Engineer: The target is MoaD, an archaeal molybdopterin synthase subunit: MEVTVYGPLRAATGGKHVTVDPDDETVRSVLDALVAAFPRAASHLVDDAGDLRPSVRVTVDGERADPDAAVPADAVVAVFPAMRGG

The starting minibinder is: MSRREIEIRISIMAETIQEVKGRLSPRKLRELRAAYERAKRRMLHEPGSPEEIDALVDAVDDQAQELLQ

Backbone model:
């Protein structure tokens, strides 16, 4: 599955577009796979306890999706890291 | 790049604005909306390559992050 990353995530992944292999077809699984593939991305996406930071945003086909939302195999997935103060 | 793909990118930029609008002063929000409108016009009239379009989306996100400081 291809994921497009924004902001400082680009440095953590080494590229704008990355491929991940999530265990399930959900936003949460995509985020988990992203952190597993690129450990340097973790500080942008999860806190010290491993919980998703509240200001992380994911869009599926341009629409904001919560962590439980389904991600079709052909979706355009974009991930934005936590913003300062969020 | 197809019209659908461009519209998705425009929607991504709009979501960035919705995420931050309550955290910005009215002046900073106007600056961010102006950046959004410039990027949207560029994408609709002179889109360029897919890489150039994604750079426009990044620029709006980068400006939102700057304005939140």
């Amino acid at each position: 599955m291809e994921v497009t990353v924004y902001g400082p995530l680009r440095a953590a992944t080494g590229g704008k577009h990355v491929t991940v292999d999530p265990d399930d077809e959900t936003v949460r699984s995509v985020l988990d796979a992203l952190v597993a593939a690129f450990p340097r991305a973790a500080s942008h996406l999860v806190d010290d306890a491993g919980d998703l930071r509240p200001s992380v945003r994911v869009t599926v086909d341009g629409e904001r999706a919560d962590p439980d939302a389904a991600v079709p195999a052909d979706a355009v997935v974009a991930v934005f890291p936590a913003m300062r103060g969020g | 790049m197809s019209r659908r793909e461009i519209e998705i990118r425009i929607s991504i930029m709009a979501e960035t604005i919705q995420e931050v609008k309550g955290r910005l002063s009215p002046r900073k929000l106007r600056e961010l909306r102006a950046a959004y409108e410039r990027a949207k016009r560029r994408m609709l009239h002179e889109p360029g390559s897919p890489e150039e379009i994604d750079a426009l989306v990044d620029a709006v996100d980068d400006q939102a992050q700057e304005l939140l400081q």

How does it sit?

Analyst: All structures and outcomes here are computed, and none has been measured. The binder's helix 1 lies across target D61, G62, F80 and M83. Helix 3 meets target Y6 and M83 and pairs aspartates with target R10, K16 and R57.

Engineer: Binder D58, in helix 3, forms salt bridges with target R10 and K16. Does D58->W damage binding?

Analyst: It does; predicted binding suffers. The mutant has no reliable pose, probably because tryptophan adds bulk and cannot pair with those positive charges.

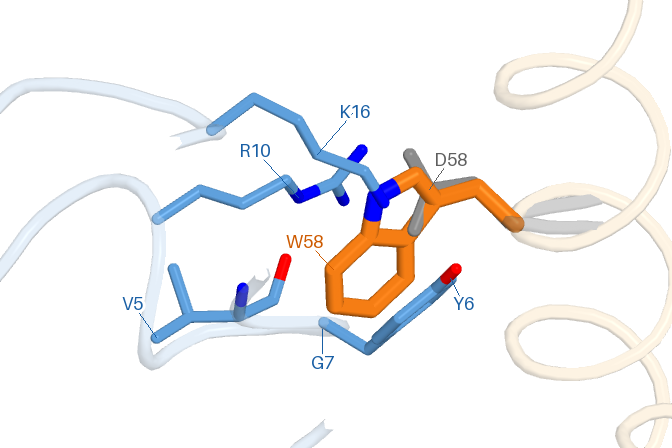
D58->W laid onto the parent's pose near target R10 and K16, with the old side chain gray, the new orange and target residues blue. Throughout, dashed lines are the polar contacts of just the one model drawn; the text follows the consensus of the predictions, so the two can differ.

Engineer: Binder I8 touches target D61 and V76, E19 meets target R57 and R64, and L68 rests on target M83. Is binding worse or better with I8->K, E19->W and L68->Y together?

Analyst: Most likely neither, by prediction, so the parent stays. K8 pairs with target D61, W19 lies against target G7, F80, P81 and M83, and Y68 hydrogen-bonds to the target's R84 backbone. Losses elsewhere, including binder D58's bridge to target R10, may offset these gains.

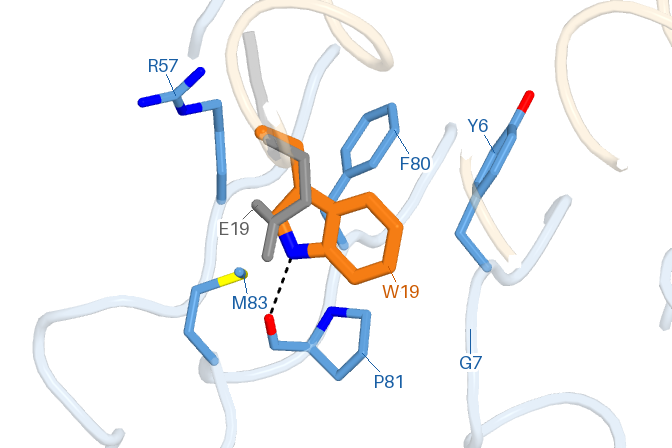
E19->W near target F80, P81 and M83, with the parent laid onto the new pose.

Engineer: True or false: I8->K alone, replacing that helix 1 contact with target D61 and V76, would boost affinity.

Analyst: False; predicted affinity goes down, and the binder's placement becomes uncertain. The long, charged lysine may fit poorly without the accompanying edits.

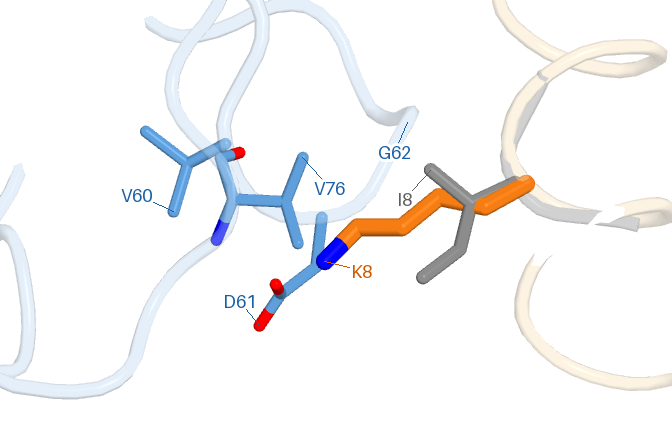
I8->K laid onto the parent's pose near target D61 and V76.

Engineer: Assess whether I8->T, at the same contact, damages binding.

Analyst: It doesn't; predicted binding improves greatly, and this becomes the parent. T8 only grazes target T59, G62 and R64, while binder R4, E5 and R9 gain contacts with target E63, G62 and Y6, respectively. A smaller side chain plausibly lets the helix settle differently.

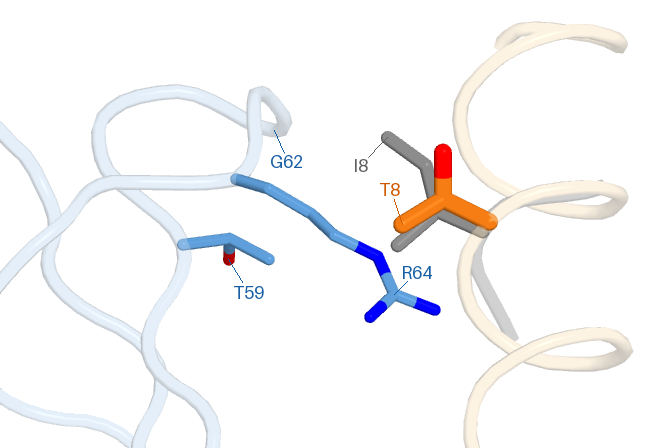
I8->T near target T59, G62 and R64, with the previous parent laid onto the new pose.

Engineer: Binder D58 now hydrogen-bonds to the target's G7 backbone besides bridging R10 and K16. Is D58->F worse or better?

Analyst: Much worse, the predictions say, with no dependable pose. Both aromatic replacements fail, suggesting that this basic patch needs the carboxylate.

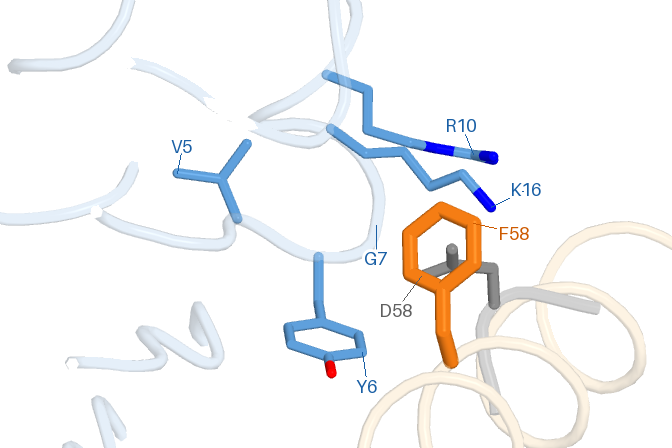
D58->F beside target G7, R10 and K16.

Engineer: Binder A64, in helix 3, touches target M83. True or false: A64->Y would boost affinity.

Analyst: False; computed affinity falls sharply. Y64 reaches target M83 and R84, but binder E19 loses its hydrogen bonds to target S55 and M83. The ring may nudge this target loop away from helix 1.

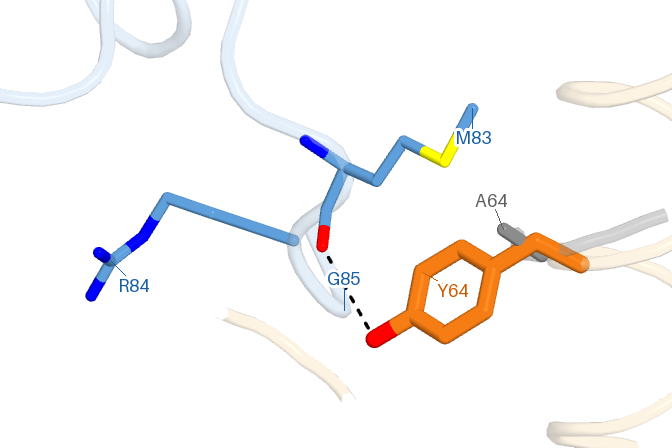
A64->Y beside target M83, R84 and G85.

Engineer: Binder R4 pairs with target E63, S11 hydrogen-bonds to target R64, and D54 meets target Y6 and K16. Do R4->K, S11->E and D54->G together damage binding?

Analyst: They don't; modelled binding is stable, and the parent stays. K4 has no lasting contact, and E11 and G54 only brush the old partners. New contacts from binder T8 and I12 to target R64 and R57 may compensate.

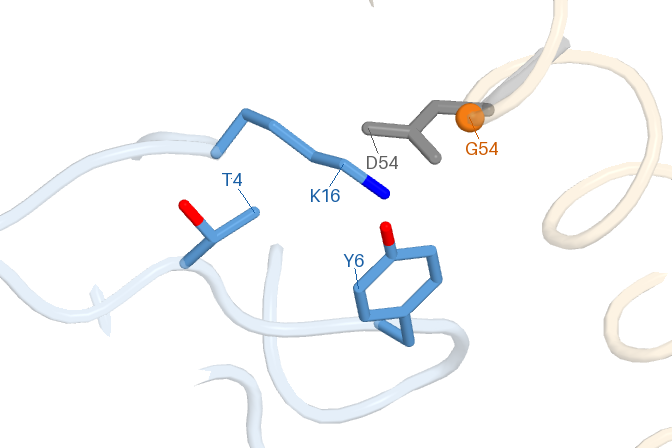
D54->G, one of the combined edits, near target Y6 and K16.

Engineer: Is binding worse or better with D54->G alone, which removes a hydrogen bond from helix 3 to target Y6?

Analyst: Neither is expected. Glycine hardly reaches target Y6 or K16, so the aspartate's contacts seem dispensable. The edit is not kept.

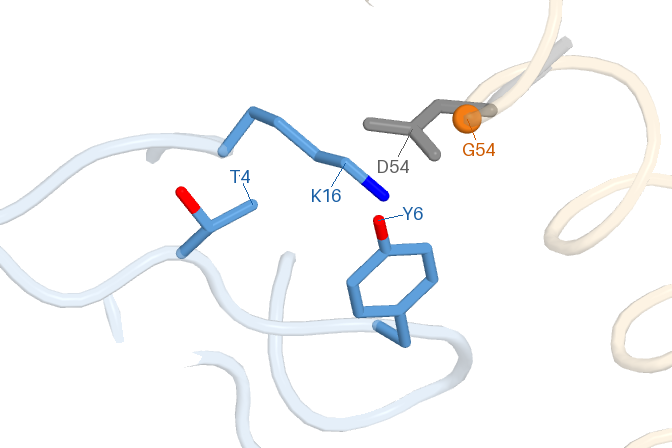
D54->G near target T4, Y6 and K16.

Engineer: Binder E19, in helix 1, bridges to target R57 and hydrogen-bonds to target S55 and the M83 backbone. True or false: E19->D would boost affinity.

Analyst: False; predicted affinity stays level, and the parent stands. The shorter acid keeps only the salt bridge, while binder T16 gains contact with target M83, perhaps balancing the loss.

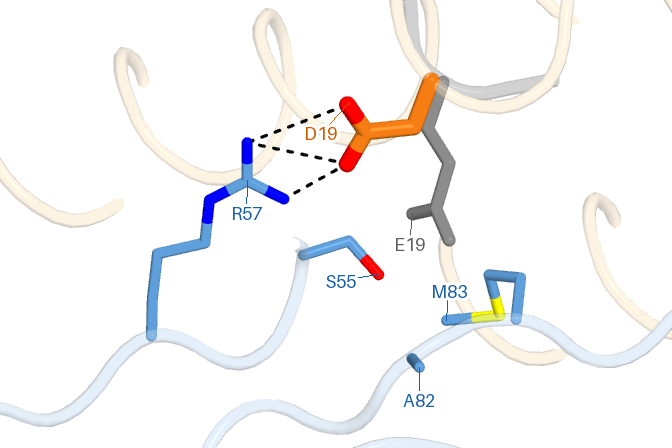
E19->D beside target S55, R57 and M83.

Engineer: Binder E5 touches target G62, and R23 hydrogen-bonds to the target's M83 backbone. Assess whether combining E5->I, E19->D and R23->A damages binding.

Analyst: It doesn't; computed binding holds steady, leaving the parent in place. I5 still touches target G62, D19 pairs with target R57, and A23 rests against target R84. Binder Q65 gains a hydrogen bond to target R10, so new contacts may replace the lost ones.

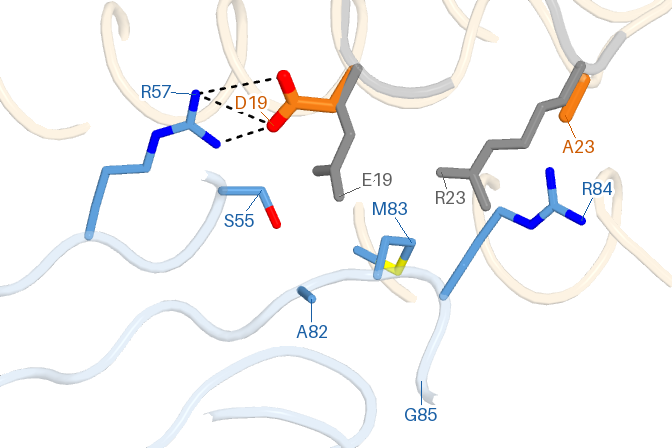
E19->D and R23->A near target R57, M83 and R84.

Engineer: Binder E15, in helix 1, forms a salt bridge with target R64. Does E15->T make binding worse or better?

Analyst: Far worse, by prediction, and no convincing pose emerges. Threonine is short and neutral, so it presumably cannot hold that arginine.

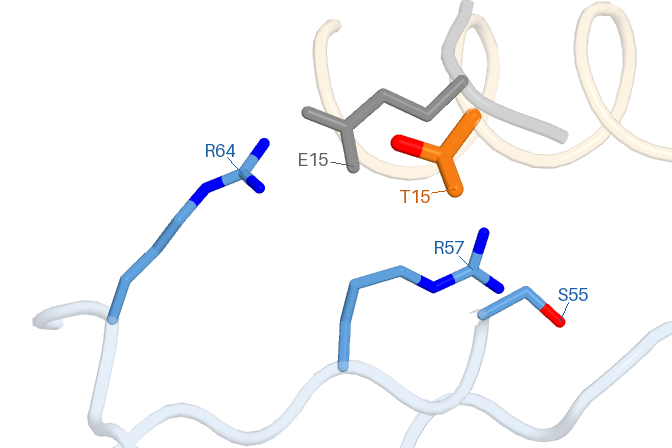
E15->T laid onto the parent's pose near target R57 and R64.

Engineer: Binder R9, also in helix 1, hydrogen-bonds to target Y6 and leans on target F80. True or false: R9->E would raise affinity.

Analyst: False; expected affinity drops steeply, with no trustworthy pose. A negative charge probably sits badly against this aromatic surface.

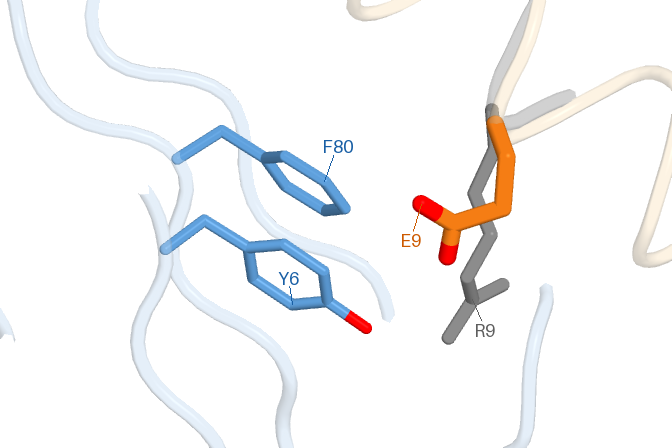
R9->E laid onto the parent's pose near target Y6 and F80.

Engineer: The binder's own D61, in helix 3, touches target G7 and M83. Does D61->F damage binding?

Analyst: It doesn't; predicted binding improves, making this the parent. F61 keeps those contacts and adds target F80 and P81, while binder T16 and L68 reach target M83 and G85. This largely nonpolar patch likely suits a ring better than a carboxylate.

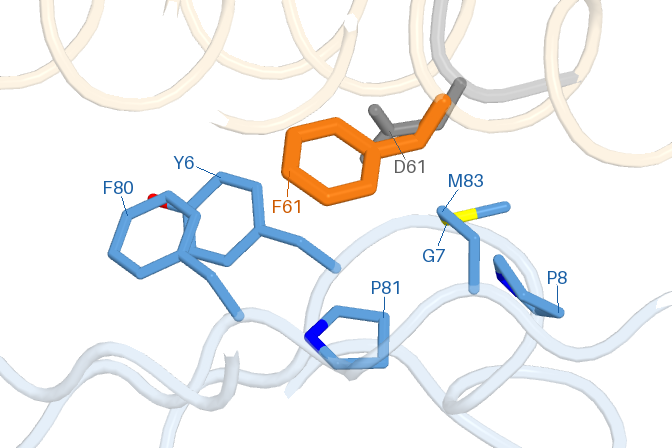
D61->F among target G7, F80, P81 and M83.

Engineer: Next door, binder D62 pairs with target R10. Is D62->E worse or better?

Analyst: Most likely neither, as modelled, so D62 stays. Glutamate keeps the bridge and touches target G7, suggesting that either acid's length serves.

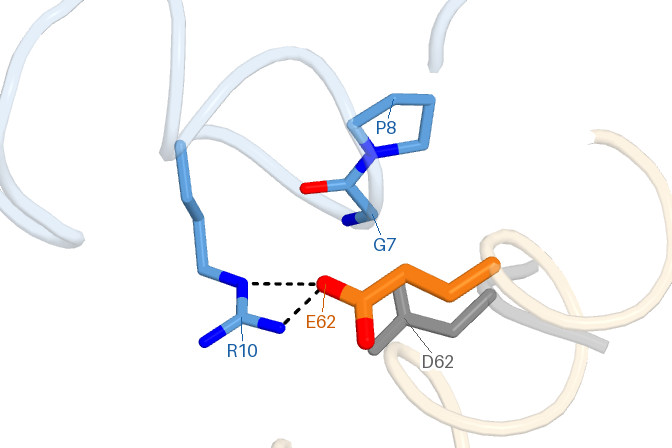
D62->E beside target G7, P8 and R10.

Engineer: Binder T8 skims target T59, G62 and R64, R9 meets target Y6 and F80, and D54 meets target Y6 and K16. True or false: T8->V, R9->L and D54->G together would boost affinity.

Analyst: True, predicted affinity goes up, and all three carry forward. V8 and G54 make only glancing contact, while L9 stays against target F80 without the hydrogen bond to Y6. Leucine may suit that aromatic surface, but the contacts don't clearly explain the gain, and no single edit can take credit.

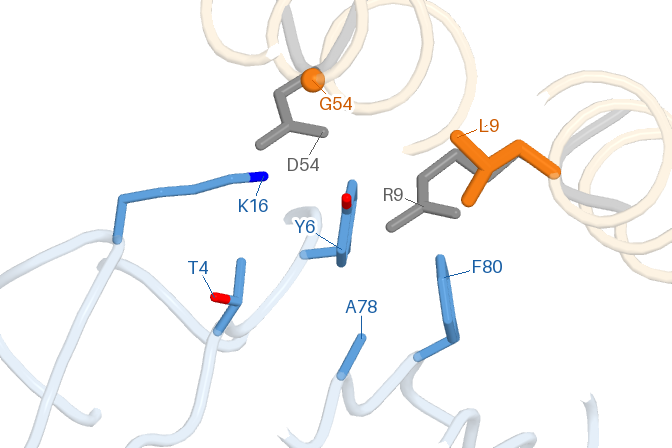
D54->G and R9->L near target Y6, K16 and F80.

Engineer: Binder G54 scarcely reaches target Y6 and K16. Assess whether G54->S damages binding.

Analyst: It doesn't; modelled binding is stable, and glycine stays. Serine rests against target Y6, apparently adding little at this tolerant position.

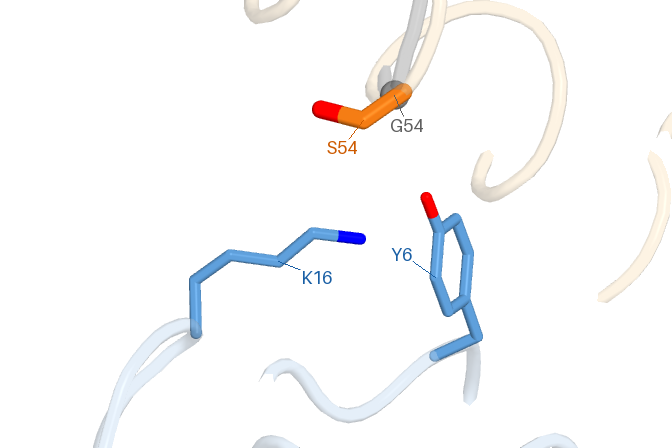
G54->S beside target Y6 and K16.

Engineer: Which design is best overall?

Analyst: The one carrying I8->V, R9->L, D54->G and D61->F, predicted to bind far better than the start, with a confidently modelled interface: MSRREIEVLISIMAETIQEVKGRLSPRKLRELRAAYERAKRRMLHEPGSPEEIGALVDAVFDQAQELLQ

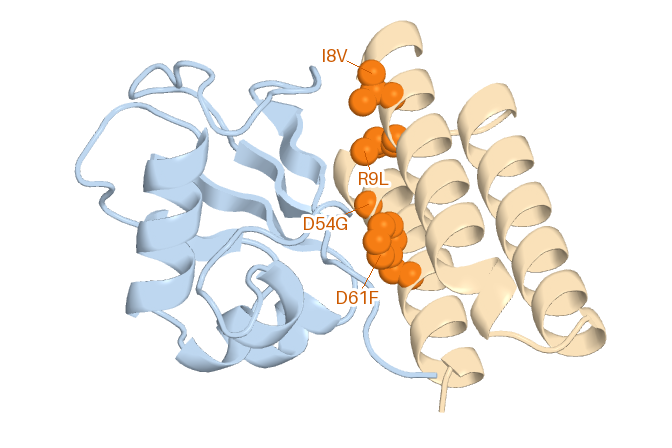
The final complex, with the target pale blue, the binder pale orange and side chains that differ from the start as orange spheres.

Engineer: What does this target want from a binder?

Analyst: The predictions favor a nonpolar center flanked by acids. Binder F61 covers target G7, F80, P81 and M83, with binder L9 and I12 also on F80, and binder T16 and V20 on M83. Around them, binder D58 pairs with target R10 and K16, and binder E15 with target R57 and R64. Either acid serves at binder positions 19 and 62. Position 8 favors a compact threonine or valine, while 54 accepts aspartate, glycine or serine.

The predictions disfavor binders with aromatics at 58, threonine at 15, glutamate at 9, tyrosine replacing the small alanine at 64, or lysine at 8 on its own.